Redesigning a nanobody against a lipocalin-like protein

The target was a lipocalin-like protein from Maribacter, or possibly one domain of it. The site lay across several of its strands and the neighboring loops, offering a mixture of acidic, polar and hydrophobic side chains.

Target sequence: MKISISILLLFFLTCQKDDVFYDTPIDETGIVGEWLLKETYISPGGETDWKDVAEGHMYLFRSDGSFQKTATATTPGQTGDYEINENELILYVNNDTAKDTLGFNANFNDVKTILTLSPTYPNMCIEGCYYRYKKQ

Starting nanobody: EVQLVESGGGLVQAGGSLRLFCAASGFTVSNKFIAWLRQAPGKRREWVALIIARDITSYADSVKDRFTISRDNAKNTVSLQMNSLKPEDTAIYFCARKLSVSSFLWGQGTQVTVSS

Structure prediction before any mutation:
Amino acid sequence: MKISISILLLFFLTCQKDDVFYDTPIDETGIVGEWLLKETYISPGGETDWKDVAEGHMYLFRSDGSFQKTATATTPGQTGDYEINENELILYVNNDTAKDTLGFNANFNDVKTILTLSPTYPNMCIEGCYYRYKKQ
Amino acid sequence: EVQLVESGGGLVQAGGSLRLFCAASGFTVSNKFIAWLRQAPGKRREWVALIIARDITSYADSVKDRFTISRDNAKNTVSLQMNSLKPEDTAIYFCARKLSVSSFLWGQGTQVTVSS
Repeated sequence: MKISISILLLFFLTCQKDDVFYDTPIDETGIVGEWLLKETYISPGGETDWKDVAEGHMYLFRSDGSFQKTATATTPGQTGDYEINENELILYVNNDTAKDTLGFNANFNDVKTILTLSPTYPNMCIEGCYYRYKKQ
Repeated sequence: EVQLVESGGGLVQAGGSLRLFCAASGFTVSNKFIAWLRQAPGKRREWVALIIARDITSYADSVKDRFTISRDNAKNTVSLQMNSLKPEDTAIYFCARKLSVSSFLWGQGTQVTVSS
């Protein structure tokens, strides 16, 4: 026998290498830690201003690939798993029956103390939707 | 050199189909965020289809169920199949990759004209 069915299943999984986003260790990406939303830039179709966020949510990204987003007065918190590759962040947000996918372009400043996100999935912004976080 | 080059545009009658191609050089399209956008005369650019890692896709409401974005990693291309074309789909079509939160790599665009 066998080469067992387990070996065949692993071979099929490895043939779907698109499931493995990157091999870069998560703790070397700079994202692990707590990130407080401080500013938003939401363009309606032209230049606008960055706006301060008084009671921003926080993301906690863990080295095991899990995340939390804190609740605010108007939005519930979230939990789930994440993947990050260079400047592409994907969240797999837990819900009652499945996971919802959210995609972002992610940009760090040089010292990895500021993280800026811009949505890419399920909808992208052409004119500018930027969420700036400060590492805690 | 890093670039995107669109092709496959042309003149087509309403109700017809057309397939656009976006060829990438200098980077691989595998698992990258790639989008198709369009700009009609006198209008702002709008996104129409996008693909991210794991070939997850999304579409603007105006093209949903008529357009299909797909990726060919072996040819390093992303394509847009456009079916049931309407005169309102007339535009220059661009493929784009987001380089940073505020910048895009654009192709030169390819003209699609849908005649009634």

Residues are numbered sequentially along each chain, not by an antibody scheme. All structures and changes in binding described here came from prediction, and none was measured at the bench. Each variant was built on the best design so far, the incumbent, and compared with it.

The first variant carried two swaps in the binder's CDR2, I52Y and R54N. Ile52 had rested against the target's Ile90 and Tyr121, while Arg54 had formed a salt bridge with the target's Glu83 and a hydrogen bond with its Tyr92. The pair was predicted to weaken binding greatly and was discarded. No reliable bound arrangement emerged. Tyrosine may have been too bulky, and asparagine lacks the charge and reach of arginine, but the two effects could not be separated.

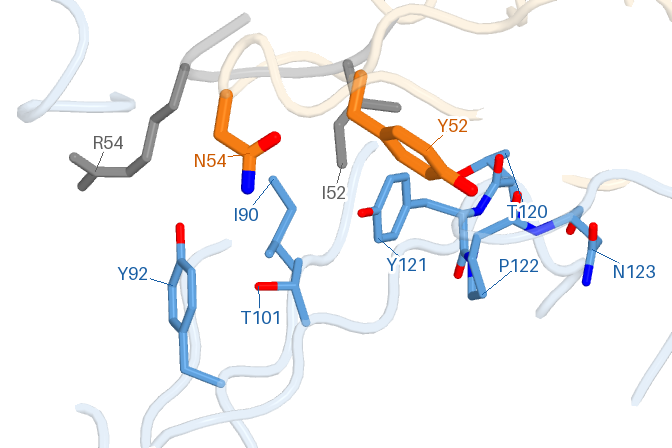
The I52Y and R54N variant is laid onto the earlier pose near the target's Ile90, Tyr92 and Tyr121, with old side chains gray, new ones orange and target residues blue. Each close-up shows one of several predicted models, with close polar atoms joined by dashes; the text counts only contacts that most of the models share.

The swap S58R, also in CDR2, replaced a serine that lay against the target's Tyr121 and Pro122 and hydrogen-bonded to the proline's backbone. The modelled interaction got much weaker, and the starting design remained the incumbent. The variant could not be placed on the target with confidence. A short polar group can bond to a backbone at close range, where a long, charged arginine probably did not fit.

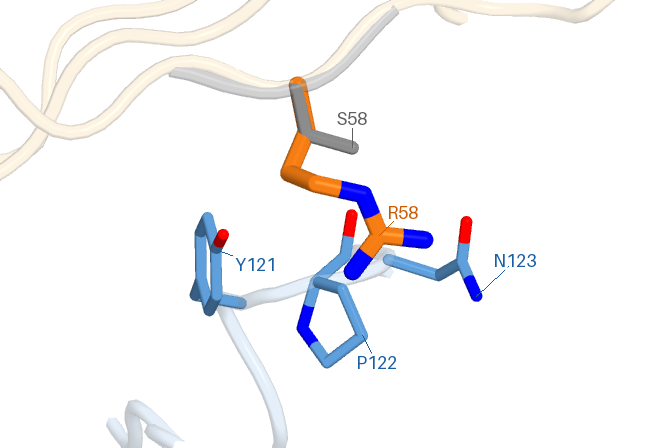
The S58R variant is laid onto the earlier pose beside the target's Tyr121, Pro122 and Asn123.

Another variant combined S58N with S102Y in CDR3. The binder's Ser58 had the contacts just described, and its Ser102 lay against the target's Tyr130. This variant came out ahead in the prediction and became the incumbent. Asn58 kept the contact with Tyr121 and the bond to the Pro122 backbone, and Tyr102 packed against Tyr130. The binder's Phe33 picked up the target's Glu88, Ile90 and Gly103, although it and the binder's Trp47 and Leu50 lost touch with the target's Met124. Asparagine plausibly preserved serine's role while tyrosine offered more surface, but neither swap could be credited alone.

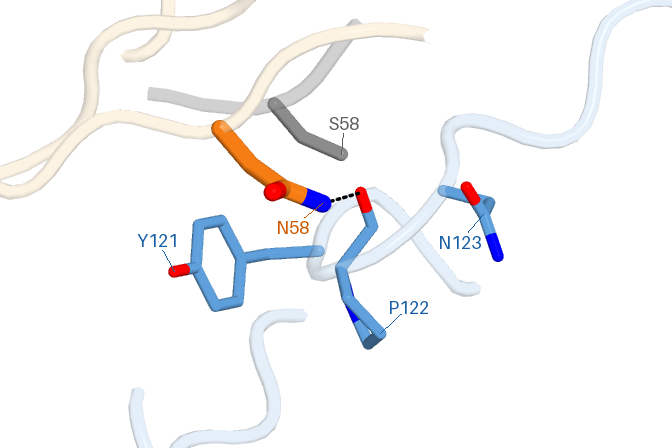
The S58N swap is shown with the target's Tyr121, Pro122 and Asn123.

Next came T57I in CDR2, where the binder's threonine had made a backbone hydrogen bond to the target's Tyr121. The swap was computed to be favorable and was carried forward. Ile57 itself only grazed Tyr121, so its own contacts did not explain the gain. However, the binder's Phe33, Trp47 and Leu50 returned to the target's Met124, and Phe33 gave up its recently acquired packing. The isoleucine may have acted indirectly, by changing how CDR2 sat.

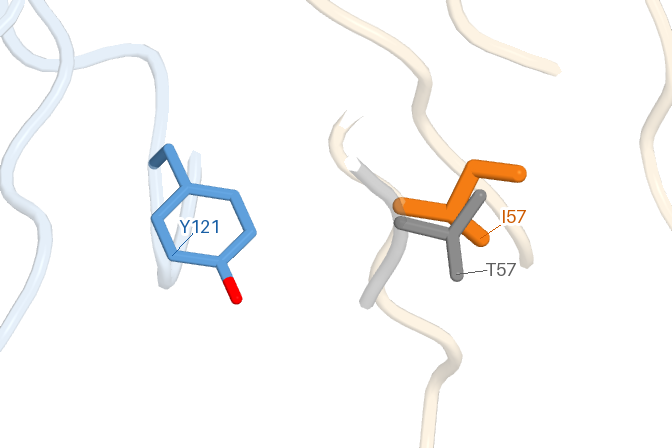
The T57I swap is shown beside the target's Tyr121.

The swap I52N put a small polar side chain where the binder's isoleucine had packed against the target's Ile90 and Tyr121. It fell far behind in the prediction and was dropped. Again there was no trustworthy model of the complex. An amide is a poor partner for aliphatic and aromatic surfaces, and together with the earlier tyrosine variant, this suggested a need for a hydrophobic side chain of moderate size.

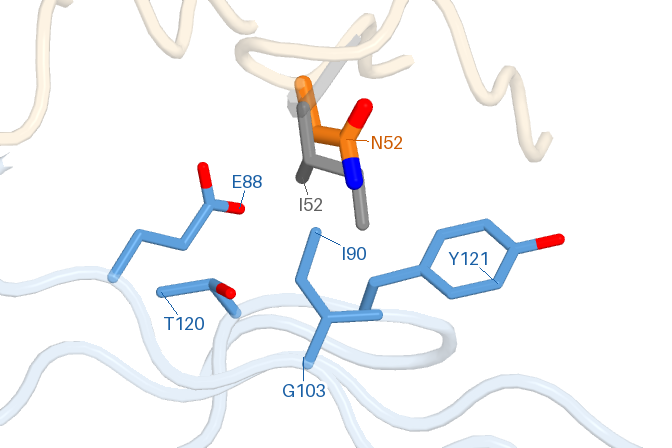
The I52N swap is shown among target residues including Ile90, Thr120 and Tyr121.

In CDR1, F33Y added a hydroxyl to a ring that packed against the target's Thr120 and Met124, on a residue whose backbone bonded to the target's Glu88. Predicted binding weakened sharply, and the incumbent stood. Tyr33 retained only the Thr120 contact. The binder's Leu50 also left Met124, and its Tyr102 lost the packing with the target's Thr116 and the hydrogen bond to its Arg132 that were present in the incumbent. The hydroxyl may have displaced the ring enough to disturb other parts of the interface.

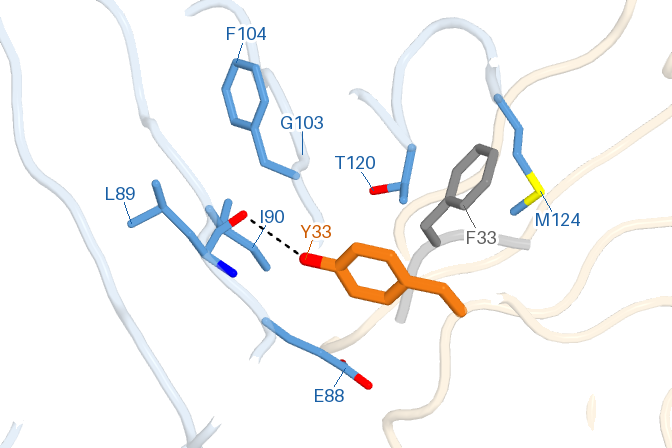
The F33Y swap is shown with target residues including Glu88, Thr120 and Met124.

The swap K98N shortened a CDR3 lysine that had leaned on the target's Asn105. The modelled interaction got stronger, and this variant took over as the incumbent. Asn98 both packed against Asn105 and hydrogen-bonded to it. The binder's Leu37 reached the target's Met124, its Leu50 reached Asn123, and its Arg54 recovered the bond to Tyr92, although a few contacts lapsed, including a backbone bond from the binder's Val101 to Asn105. An amide can both donate and accept hydrogen bonds, which probably made it a better match for another amide.

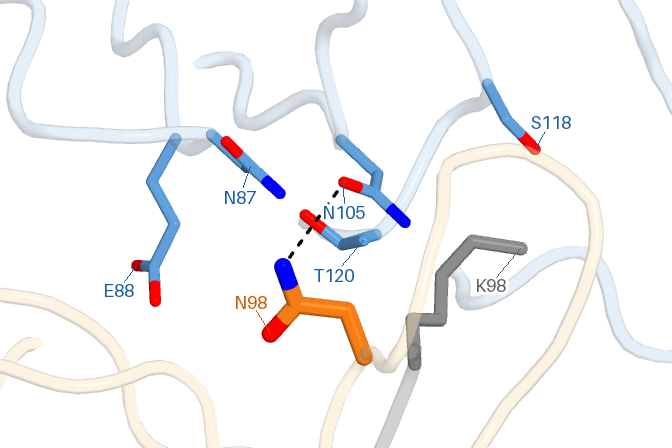
The K98N swap is shown with the target's Asn105 and nearby Asn87, Glu88, Ser118 and Thr120.

The binder's Lys32 in CDR1, changed by K32H, had only brushed the target's Glu86 and Glu88. The swap was computed to be strongly unfavorable and was not kept. His32 did form a hydrogen bond to Glu86, and the binder's Tyr102 reached the target's Trp50, but the bond between the binder's Arg54 and the target's Tyr92 disappeared. These changes hardly accounted for the size of the effect. Histidine is mostly neutral, so it may have forfeited lysine's attraction to the glutamates, which needs no close contact.

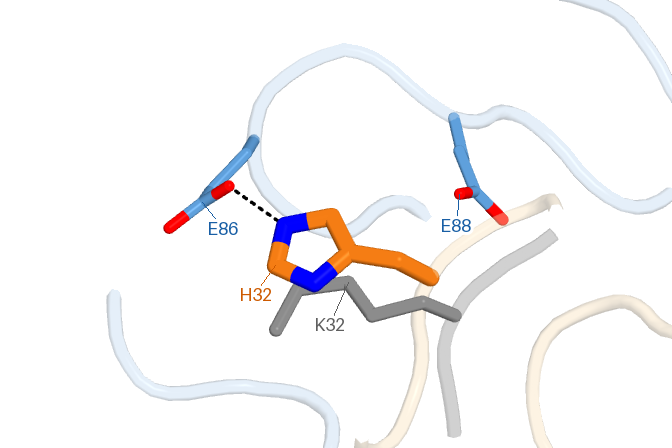
The K32H swap is shown near the target's Glu86 and Glu88.

With F33L, leucine replaced the binder's ring that lay against the target's Thr120 and Met124, at the position whose backbone bonded to Glu88. This was predicted to weaken binding by a wide margin, so phenylalanine stayed. Like tyrosine before it, Leu33 held only Thr120. The binder's Ala35 gained contact with Met124, but its Leu37 lost it. Hydrophobicity alone seemed insufficient, and the size and flat shape of phenylalanine probably mattered.

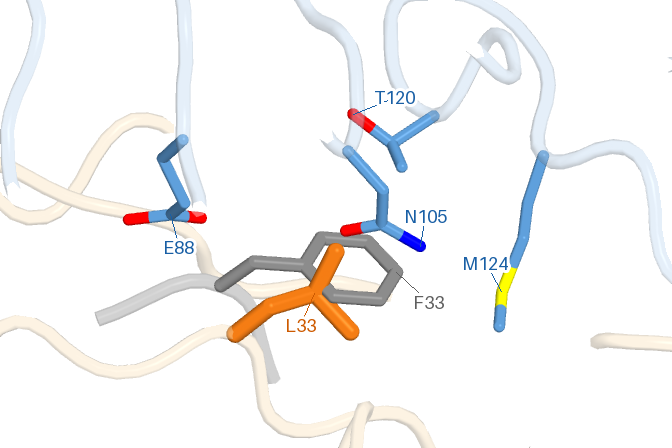
The F33L swap is shown with the target's Glu88, Asn105, Thr120 and Met124.

The following variant paired L50V in CDR2 with Y102N in CDR3. The binder's Leu50 had packed against the target's Tyr121, Asn123 and Met124. Its Tyr102 had packed against the target's Thr116 and Tyr130, bonding to Tyr130 through the backbone and also to Arg132. The modelled interaction became far weaker, and both swaps were set aside. Val50 scarcely reached the target, and Asn102 kept Tyr130 but lost Thr116 and Arg132. A new salt bridge from the binder's Lys32 to the target's Glu86 did not compensate. Both side chains had become shorter, and either or both may have left gaps.

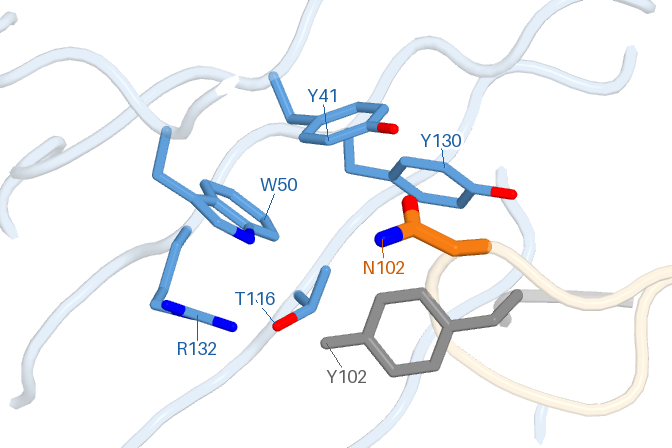
The Y102N swap is shown with target residues including Thr116, Tyr130 and Arg132.

The swap S100K altered a CDR3 serine that made a backbone hydrogen bond to the target's Asn105. It came out behind in the prediction, leaving the incumbent in place. Lys100 lost that bond and made only glancing contact with the target's Asn107 and Tyr130. In CDR2, the binder's Ile57 lost the backbone bond to the target's Tyr121 that it had in the incumbent. The long side chain probably shifted CDR3 without finding a useful partner.

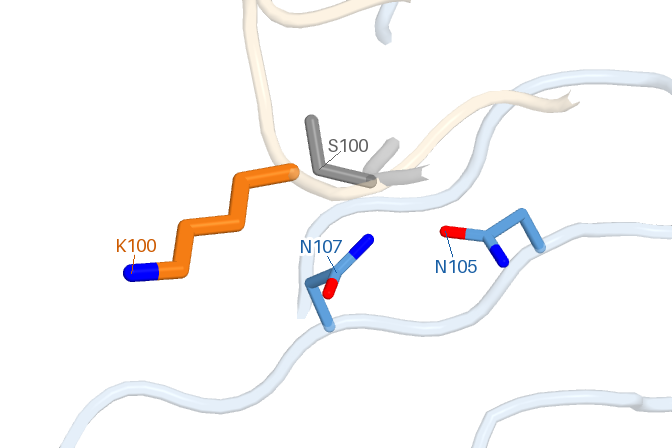
The S100K swap is shown near the target's Asn105 and Asn107.

Two CDR3 swaps, N98Y and Y102K, were then made together. The binder's Asn98 had been bonded to the target's Asn105, and its Tyr102 had engaged the target's Thr116, Tyr130 and Arg132. The combination was computed to be highly unfavorable and was rejected. The binder shifted on the target. Tyr98 packed against Asn105 and the target's Asn87 but made no hydrogen bond. Lys102 kept Tyr130, touched the target's Tyr41 and formed a salt bridge with its Glu47, while losing Thr116 and Arg132. The new contacts apparently did not repay those given up, though the cost could not be assigned to either swap.

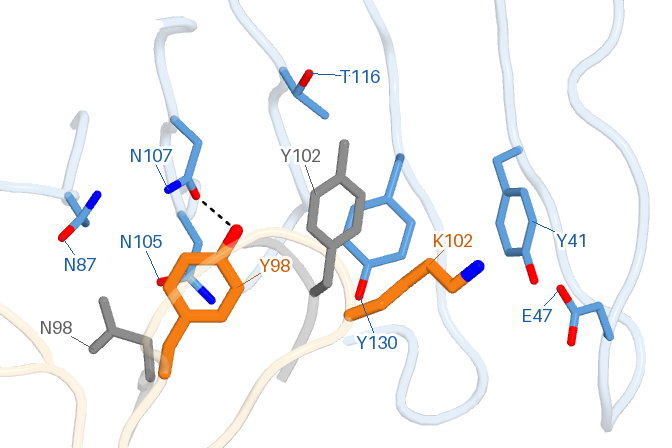
The N98Y and Y102K swaps are shown with target residues including Glu47, Asn87, Asn105 and Tyr130.

The CDR2 swaps R54K and I56L were both chemically conservative. The binder's Arg54 had engaged the target's Glu83 and Tyr92, and its Ile56 had rested on the target's Tyr121. Predicted binding was much weaker, and the incumbent was retained. Lys54 preserved the salt bridge but not the bond to Tyr92. Leu56 kept Tyr121 and added the target's Ile90, while the binder's Leu50 and Ile57 lost their hold on Tyr121. Arginine's broad tip may have been needed to serve both partners, or leucine's different branching may have unsettled the loop.

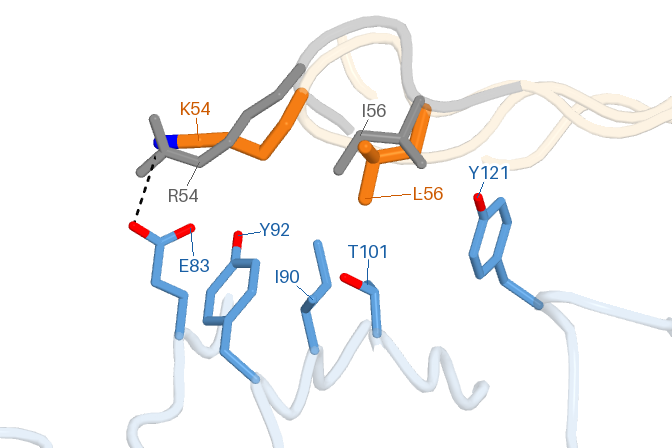
The R54K and I56L swaps are shown near the target's Glu83, Ile90, Tyr92 and Tyr121, with the old binder laid onto the new pose.

F33Y was tried again, now with Asn98 in the binder. Phe33 still packed against the target's Thr120 and Met124 and bonded to Glu88 through its backbone. The swap was predicted to weaken binding, less severely than before, and was not adopted. Tyr33 packed against Thr120 and this time hydrogen-bonded to its backbone, but again lost Glu88 and Met124. The new bond may have softened the penalty without replacing the fit of phenylalanine.

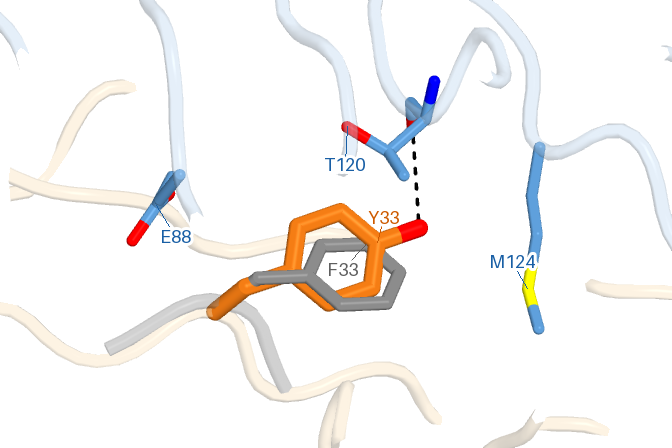
The repeated F33Y swap is shown with the target's Glu88, Thr120 and Met124.

The swap I57V trimmed a CDR2 residue whose backbone bonded to the target's Tyr121. The modelled interaction was essentially unchanged, and the incumbent kept its place. Val57 made the same bond. Since this position met the target through its backbone, the loss of one carbon from the side chain probably mattered little.

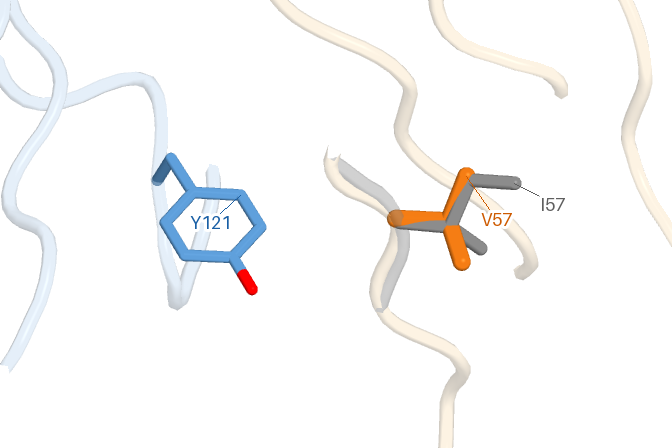
The I57V swap is shown beside the target's Tyr121.

The best design overall carried T57I, S58N, K98N and S102Y. It came out far ahead of the starting nanobody in the prediction, and its interface was modelled with confidence.

Final nanobody: EVQLVESGGGLVQAGGSLRLFCAASGFTVSNKFIAWLRQAPGKRREWVALIIARDIINYADSVKDRFTISRDNAKNTVSLQMNSLKPEDTAIYFCARNLSVYSFLWGQGTQVTVSS

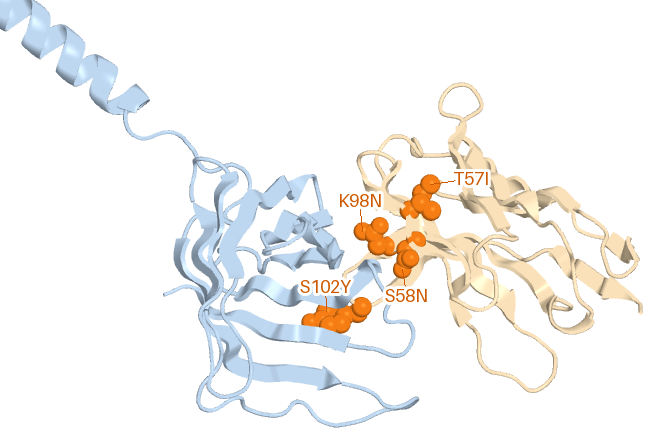
The whole final complex is shown with the target pale blue, the binder pale orange and the side chains that differ from the start as orange spheres.

The predictions favored a binder that covered the target's Thr120 to Ile126 stretch and nearby Ile90 with closely fitting hydrophobic side chains. Phenylalanine at binder position 33 and isoleucine at 52 had the most direct support, with the binder's Leu37, Trp47, Leu50, Ile56 and Phe104 completing the cover. Isoleucine or valine served at 57. Around this center, the favored design used Arg54 against the target's Glu83 and Tyr92, Lys32 near its Glu86 and Glu88, and a short polar residue at 58 for its Pro122 backbone. In CDR3, it used asparagine at 98 and serine at 100 for the target's Asn105, Val101 against the adjoining strands, and tyrosine at 102 to span the target's Thr116, Tyr130 and Arg132. The preferences at binder positions 50, 54, 56 and 102 were less certain, because they rested on paired swaps.

The predictions argued against long basic side chains at binder positions 58 and 100, a polar residue at 52, histidine at 32, and tyrosine or leucine at 33. They also did not favor a new hydrogen bond or salt bridge for its own sake, since several variants gained one, lost existing contacts and came out behind.